# Editing a minibinder against peptidase M16

The target is a bacterial peptidase M16.

Target sequence: MMQKRLWLMGLGTALALQPAAAQTKKAPTPKPKTVVATKPAATGAKLVETVVRKPGALTIPYSKYVLPNGLTVIVTEDHSDPLVHVDVTYHVGSAREQIGKSGFAHFFEHMMFQGSDHVGDQQHFKLVTAAGGTLNGSTNQDRTNYYETVPSNQVETAMWLEADRMGFLLDAVSQKKFEIQRSTVKNERGQNYDNRPYGLASEYVAKTLYPYGHPYSWLTIGYLKDLDASNVNDLKNFFLRWYGPNNATLTVGGDVKTADVIKYAEKYFGPIKRGPPCKANTCPRPC

Starting binder: GREREEEREREIFRYISDLRLMIYILRMSIRRIERYSDEELDFRMNAFEQFRRFKERLGVKRPDDEEFEELYERYRRAFERVRRLRRR

Structure prediction before any mutation:
Amino acid sequence: MMQKRLWLMGLGTALALQPAAAQTKKAPTPKPKTVVATKPAATGAKLVETVVRKPGALTIPYSKYVLPNGLTVIVTEDHSDPLVHVDVTYHVGSAREQIGKSGFAHFFEHMMFQGSDHVGDQQHFKLVTAAGGTLNGSTNQDRTNYYETVPSNQVETAMWLEADRMGFLLDAVSQKKFEIQRSTVKNERGQNYDNRPYGLASEYVAKTLYPYGHPYSWLTIGYLKDLDASNVNDLKNFFLRWYGPNNATLTVGGDVKTADVIKYAEKYFGPIKRGPPCKANTCPRPC
Amino acid sequence: GREREEEREREIFRYISDLRLMIYILRMSIRRIERYSDEELDFRMNAFEQFRRFKERLGVKRPDDEEFEELYERYRRAFERVRRLRRR
């Protein structure tokens, strides 16, 4: 039994309930990452798959590219509405955590909404909302994703915001932000699990269905003892290990031209450094 | 041995990515369903059904499978409603 819905409800409620905006500041102008003084050899996105619509075809058309830094980019055009969906899915969820360090994927989801040096606290949310869009994020055992739906003329903004999050958020993680967000996650666990009638049922079910130490045996929210024992360096190391572009998929769908999406992906995501190899771990399959 | 286990892990990650793509396409399709032609409705219904059958043949249940199944049922019901209304 999976706890995806409990996680999504808690996170989605907090993220989907837009705060009353007292003031919306103009977005910082998108900035490319600092260019190396010597000009590196330019390499662009490589097309690795095209699925086209054919009579009798049973698949949805899309194009798939890979950037030099390992980021997979999937584009599916649908011009029926002037809307675009931008999703970054990191192939990291609670199943990548270690015994004694549960909750880090969800914890980092909270950190992902705090801000970078380029996009201040709450500004990601404000910029998307001011553009007429919506956003959310979610974490389960397998993955963590962040997504926006925006008018088609705002696709570049949404892509820049997700690239800024991927590439520059870690630099803005501070001891103070860590402590505040750890308290927030502990309160969320209290409200949604410990203090609710039958609130620990999903945790009991996970411990019963999976052997001790199996990555599905702990909830995405994490154990209180693990959150209390955590430190900011543990969180930063988890991000450095799993949240690189070579462990992510960017999906852009809707009223876009593929060439524009690839241009923006190269511009904003291309400068982000490749993370560690995505080797298979000892994470067992659920039976 | 180890090479077979590494290949199986890559298949799982590929599947997770494909599942997220199909979930996104389902969400988009539900929002836009009343604007699609009958041909587009049928095309999408068939594509989602084939992916659902692929999931069943693969036999690996992942957490996002529940989201896919819920969205698939929403699309199927909306598809039936739209087709019924257009037959008038």

Every structure and binding outcome here is a computational prediction, and none comes from an experiment.

## R20A + L21M

In the binder's first helix, R20 lies against the target's R143, and L21 against its Y62 and I74. If we make R20A + L21M, do we lose affinity? Yes, predicted affinity falls sharply.

The pose shifts, and M21 keeps leucine's partners while A20 only grazes target T89. Losing arginine's reach may matter, but either edit could be responsible.

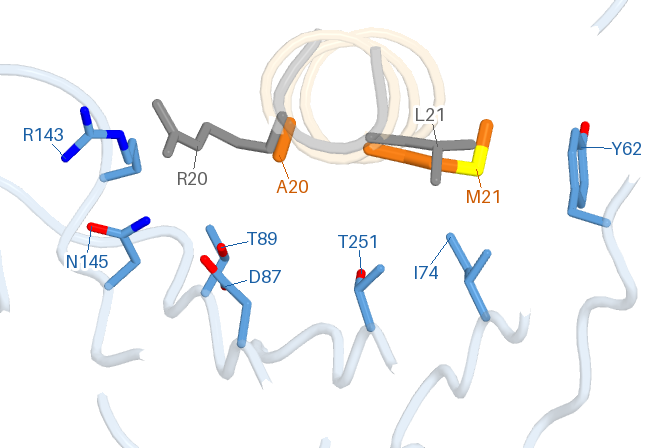
R20A + L21M near target Y62, I74 and R143, with old side chains gray, new ones orange and target residues blue. These views use one predicted model apiece and draw its polar contacts as dashes; only those that persist from model to model count as bonds in the text.

## A47L

A47, in the binder's second helix, rests on target T59 and I60. What happens when the binder carries A47L? Predicted binding deteriorates badly.

No reliable pose emerges, suggesting that leucine is too bulky to fit against this target loop.

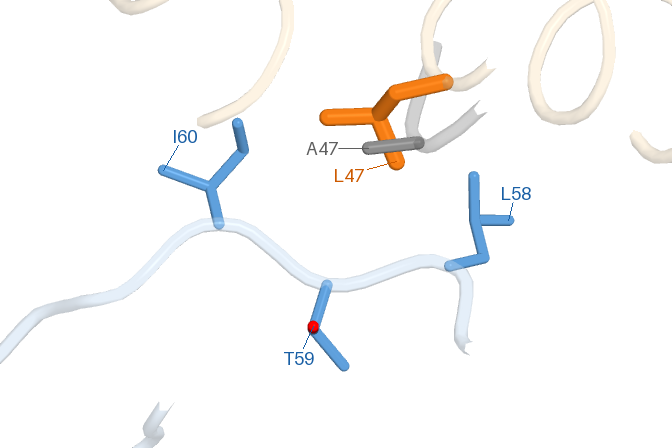
A47L beside target L58, T59 and I60.

## S17A

Consider S17A, at a first-helix serine that brushes target T249. Does it raise, lower or preserve binding? It is predicted to preserve it.

Alanine also brushes T249, in a shifted pose, so the hydroxyl seems to add little here. The parent sequence keeps serine.

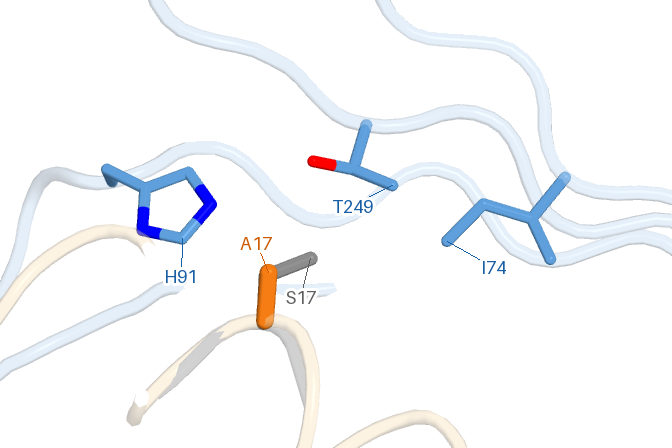
S17A near target I74, H91 and T249.

## F43R + P63Y

Binder F43 sits against target R53, I60 and P61, while P63, in the third helix, nestles against target residues including N140, Q141 and D142. Does F43R + P63Y cost affinity? Yes, the predicted loss is large.

The mutant cannot be placed confidently, so neither edit can be singled out.

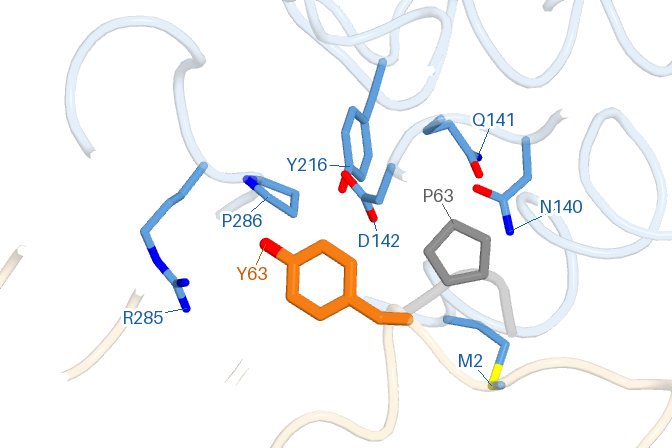
P63Y near target N140, Q141, D142 and Y216.

## E67W

The binder's third-helix E67 only skims target K4 and R143. How does binding respond to E67W? It is predicted to weaken greatly.

There is no dependable pose to inspect. A large aromatic ring may fit poorly at this positively charged edge.

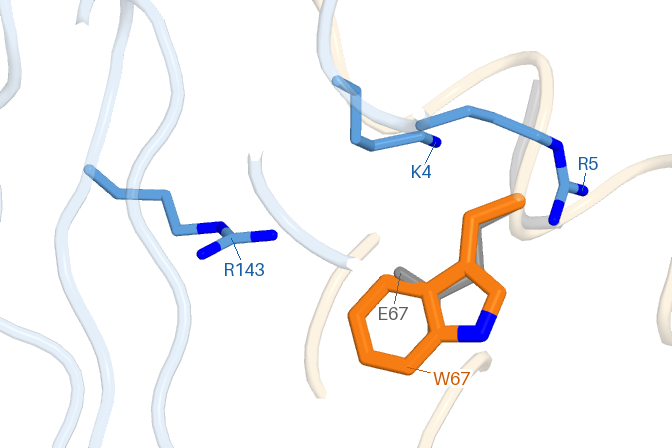
E67W laid onto the parent's pose, near target K4, R5 and R143.

## D64Q

Binder D64 hydrogen-bonds to target N140 and forms a salt bridge with target R143. Does D64Q raise, lower or preserve binding? It lowers predicted binding steeply.

No convincing pose remains. Glutamine is longer and neutral, so it probably cannot replace aspartate's pairing with arginine.

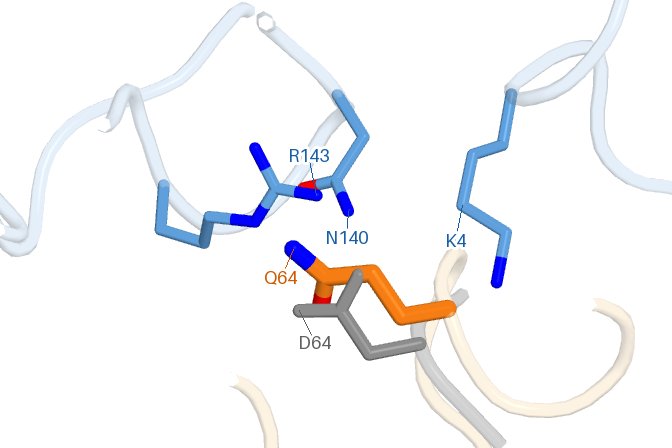
D64Q laid onto the parent's pose, near target N140 and R143.

## F43Y

The ring of binder F43 meets target R53, I60 and P61. If we add a hydroxyl with F43Y, do we lose affinity? Yes, computed affinity drops a long way.

In a shifted pose, tyrosine touches target R53 and A57 and hydrogen-bonds to the backbone of T59. That bond apparently cannot repay the lost nonpolar packing.

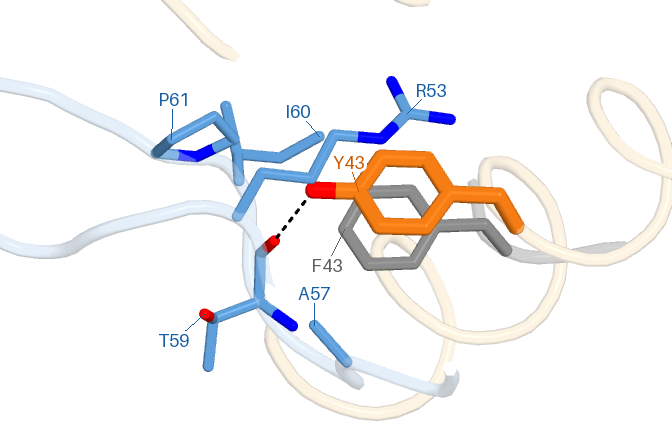
F43Y among target R53, A57, T59, I60 and P61.

## I25A + F43R

Binder I25 and F43 both lean on target I60, and F43 also meets the target's R53 and P61. What happens with I25A + F43R? Predicted binding improves, and this mutant becomes the parent sequence.

A25 scarcely reaches target I60, and R43 sits near the like-charged target R53. Elsewhere, binder F13 gains packing on target N247, and binder S17 gains hydrogen bonds to target H91 and T249, though binder R32 loses some contacts. The pair may let the first helix settle more favorably.

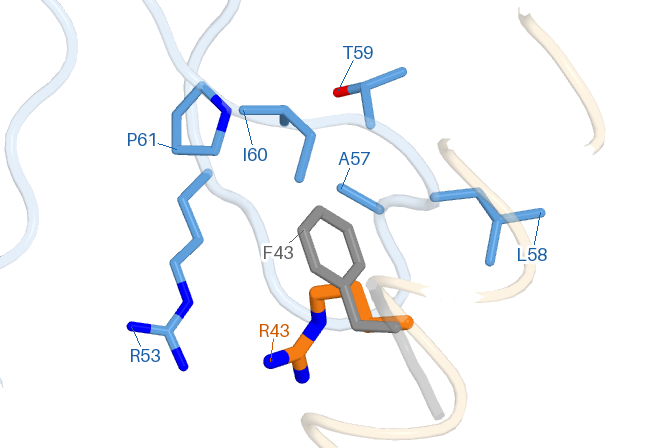
F43R beside target R53, I60 and P61.

## R14E

Consider R14E, which reverses a first-helix charge in slight contact with target K64. Does binding rise, fall or hold? It rises in the prediction, and the edit joins the parent sequence.

E14 finds no steady partner, while binder R32 gains a hydrogen bond to the backbone of target S80. Relief of repulsion from the lysine is a plausible explanation.

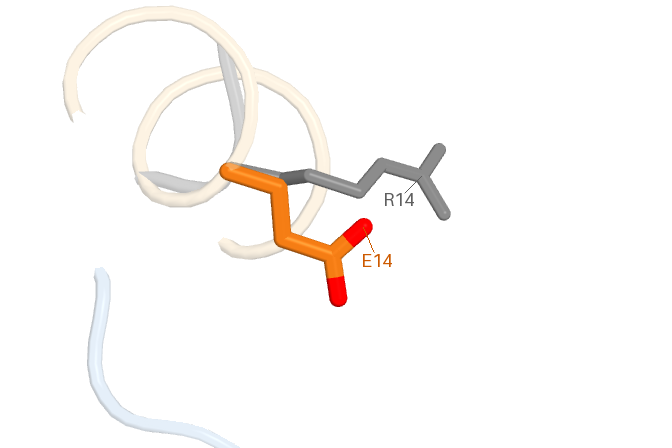
R14E with the old binder laid onto the new pose and no target residue close enough to draw.

## R43F

Binder R43 still sits near the positive charge of target R53. If we restore phenylalanine with R43F, do we lose affinity? No, we gain predicted affinity, and this edit is carried forward.

The pose shifts, F43 lies against target R53, A57 and P61, and binder R32 gains a salt bridge with target D78. A neutral ring likely supplies packing without the repulsion.

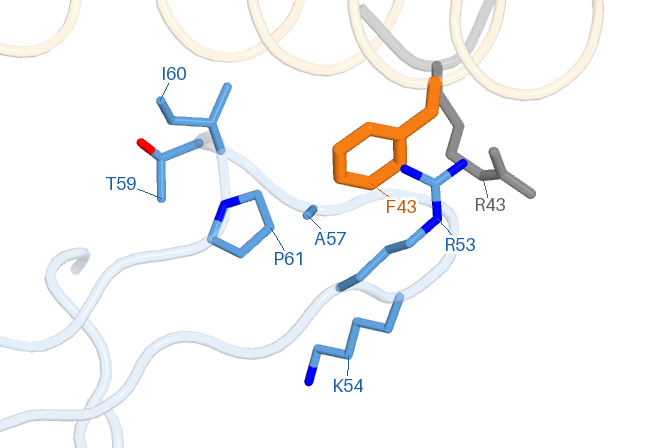
R43F among target R53, A57 and P61.

## R20D

Binder R20 presses against target R143 despite their shared charge. What does R20D do to binding? Modelled binding becomes far weaker.

Aspartate only grazes target T89 and H91. As the pose shifts, binder E9, F13 and I16 lose their respective contacts with target R96, N247 and H91. Arginine's long side chain seems to matter more than the apparent charge mismatch.

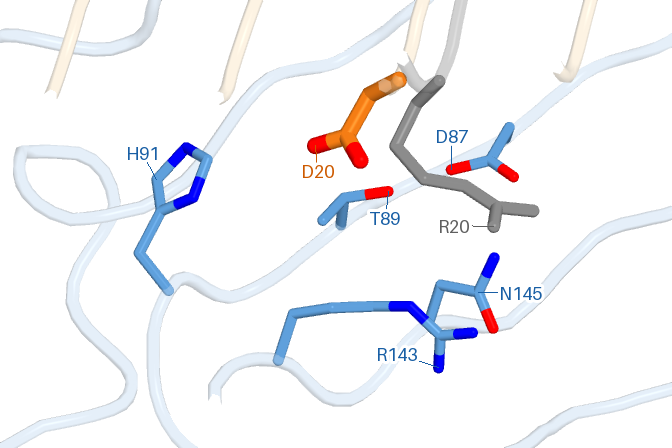
R20D near target T89, H91 and R143.

## D64N

Consider D64N, which neutralizes the binder aspartate that holds target N140 and R143. Is binding raised, lowered or preserved? It is predicted to be much lower.

In a shifted pose, asparagine merely brushes target N140 and D142, and the salt bridge is gone. Since the side chain's size hardly changes, charge is probably what counts.

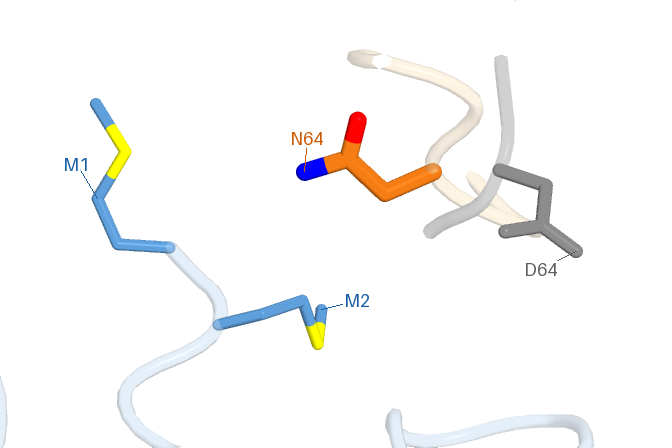
D64N with the old binder laid onto the new pose, near target M1 and M2.

## D18W + F43W

Binder D18 lightly touches target Y62 and K64, while F43 rests on target R53, A57 and P61. Do we lose affinity with D18W + F43W? Yes, predicted affinity falls.

The binder adopts a different pose, with W18 on target Y62, I74 and T76, and W43 on target L17 and R53. Accommodating the larger rings may pull it from a better arrangement.

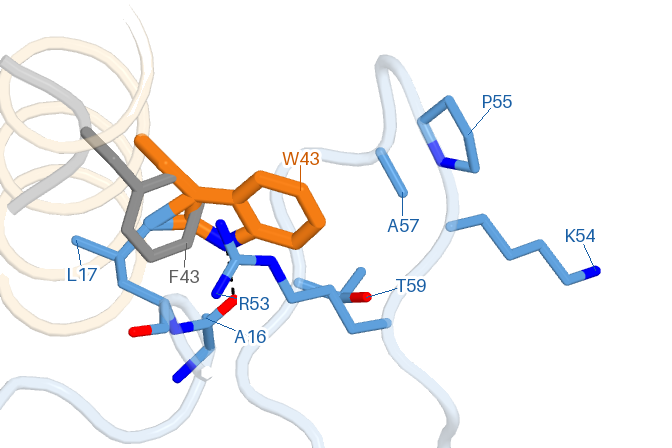
F43W near target L17, R53 and A57.

## D18W

Binder D18 makes only glancing contact with target Y62 and K64. What happens with D18W alone? Predicted binding deteriorates.

Tryptophan lies against target Y62 and I74, but the pose shifts and binder E6, E9 and F13 lose contacts with target K279, R96 and N247. The local gain seems to cost more elsewhere along the helix.

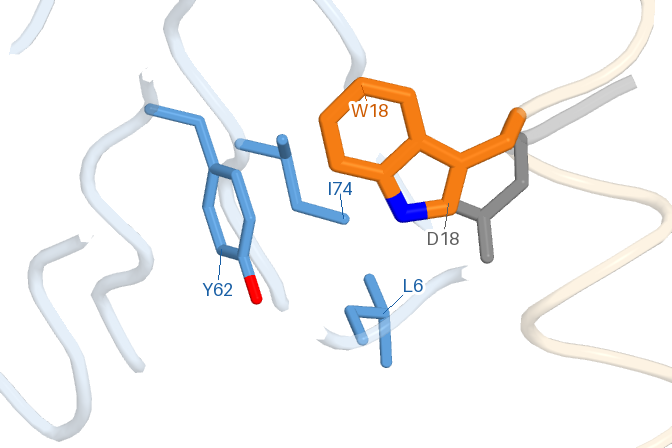
D18W with the old binder laid onto the new pose, near target L6, Y62 and I74.

## R2G + Y24F

Binder R2 has no lasting target contact. Binder Y24 fits against target T76, H85 and G253 and hydrogen-bonds to the backbone of G253 and G254. Does R2G + Y24F raise, lower or preserve binding? It lowers computed binding markedly.

G2 remains unengaged, while F24 shifts to touch target L83, V84, H85, T149 and G254 without those hydrogen bonds. The missing hydroxyl could explain the loss, but glycine may also loosen the helix.

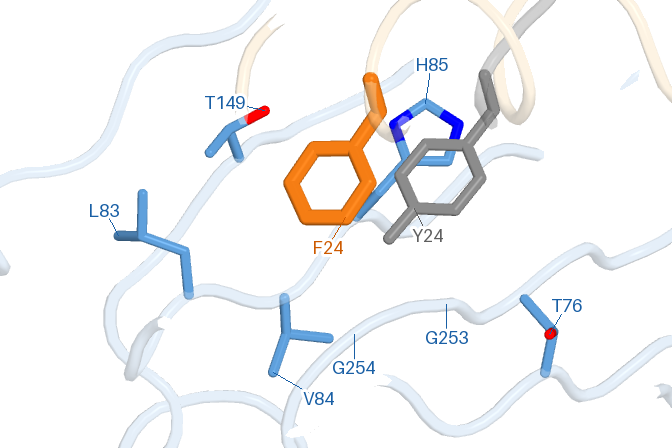
Y24F among target T76, H85, G253 and G254.

## Y36W + D64L

Y36, in a binder loop, hydrogen-bonds to target D78, and binder D64 holds target N140 and R143. If we make Y36W + D64L, do we lose affinity? Yes, affinity is expected to fall.

The pose shifts and W36 has no steady partner. L64 touches target D142 and bonds to target N140 through its backbone, but cannot form a salt bridge. Lost polar contacts at either position may contribute.

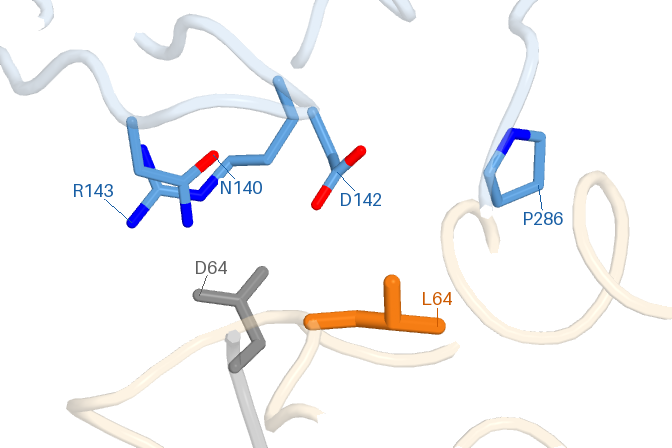
D64L near target N140, D142 and R143.

## E67D

Binder E67 just reaches target R143. What happens when E67D shortens it? Predicted binding stays about level, and the parent sequence is unchanged.

Aspartate makes the same light contact, suggesting that either acidic side chain suits this spot.

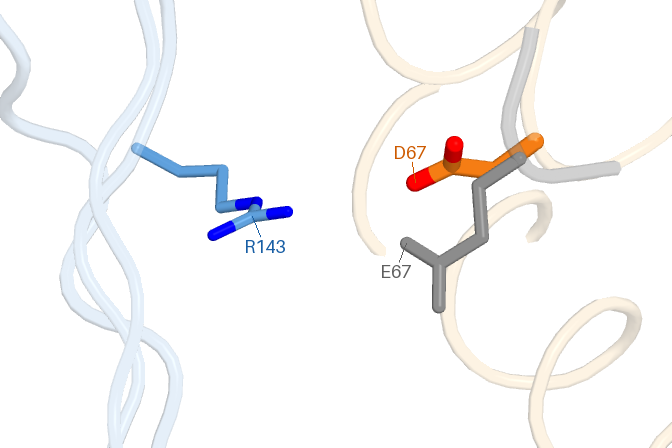
E67D beside target R143.

## What this target wants from a binder

The best design overall carries R14E + I25A and is predicted to bind far better than the start. In its final model, binder E14 forms a salt bridge with target R5, and binder A25 rests on target I60.

Final binder: GREREEEREREIFEYISDLRLMIYALRMSIRRIERYSDEELDFRMNAFEQFRRFKERLGVKRPDDEEFEELYERYRRAFERVRRLRRR

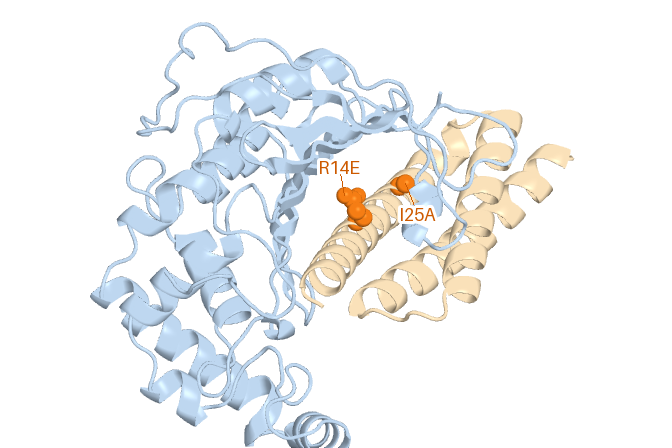
The final complex, with the target pale blue, the binder pale orange and side chains that differ from the start as orange spheres.

The predictions favor a first helix that combines nonpolar packing from F13, I16 and L21 with a long arginine at 20 and a tyrosine at 24 that bonds to the target's backbone. They prefer glutamate to arginine at 14 and accommodate alanine at 25, although I25A is never tested alone.

Further along the binder, R32, R35 and R44 pair with the target's acidic D78 and D81. The target loop from R53 to P61 is best matched by phenylalanine at binder position 43 and a small alanine at 47. The loop from N140 to R143 meets binder R62, P63 and D64, where the negative charge appears especially important.

The models argue against adding bulk at binder positions 18, 47 or 67, adding a hydroxyl at 43, shortening R20 or neutralizing D64. They favor keeping the whole binder well seated over winning a new contact at any one position.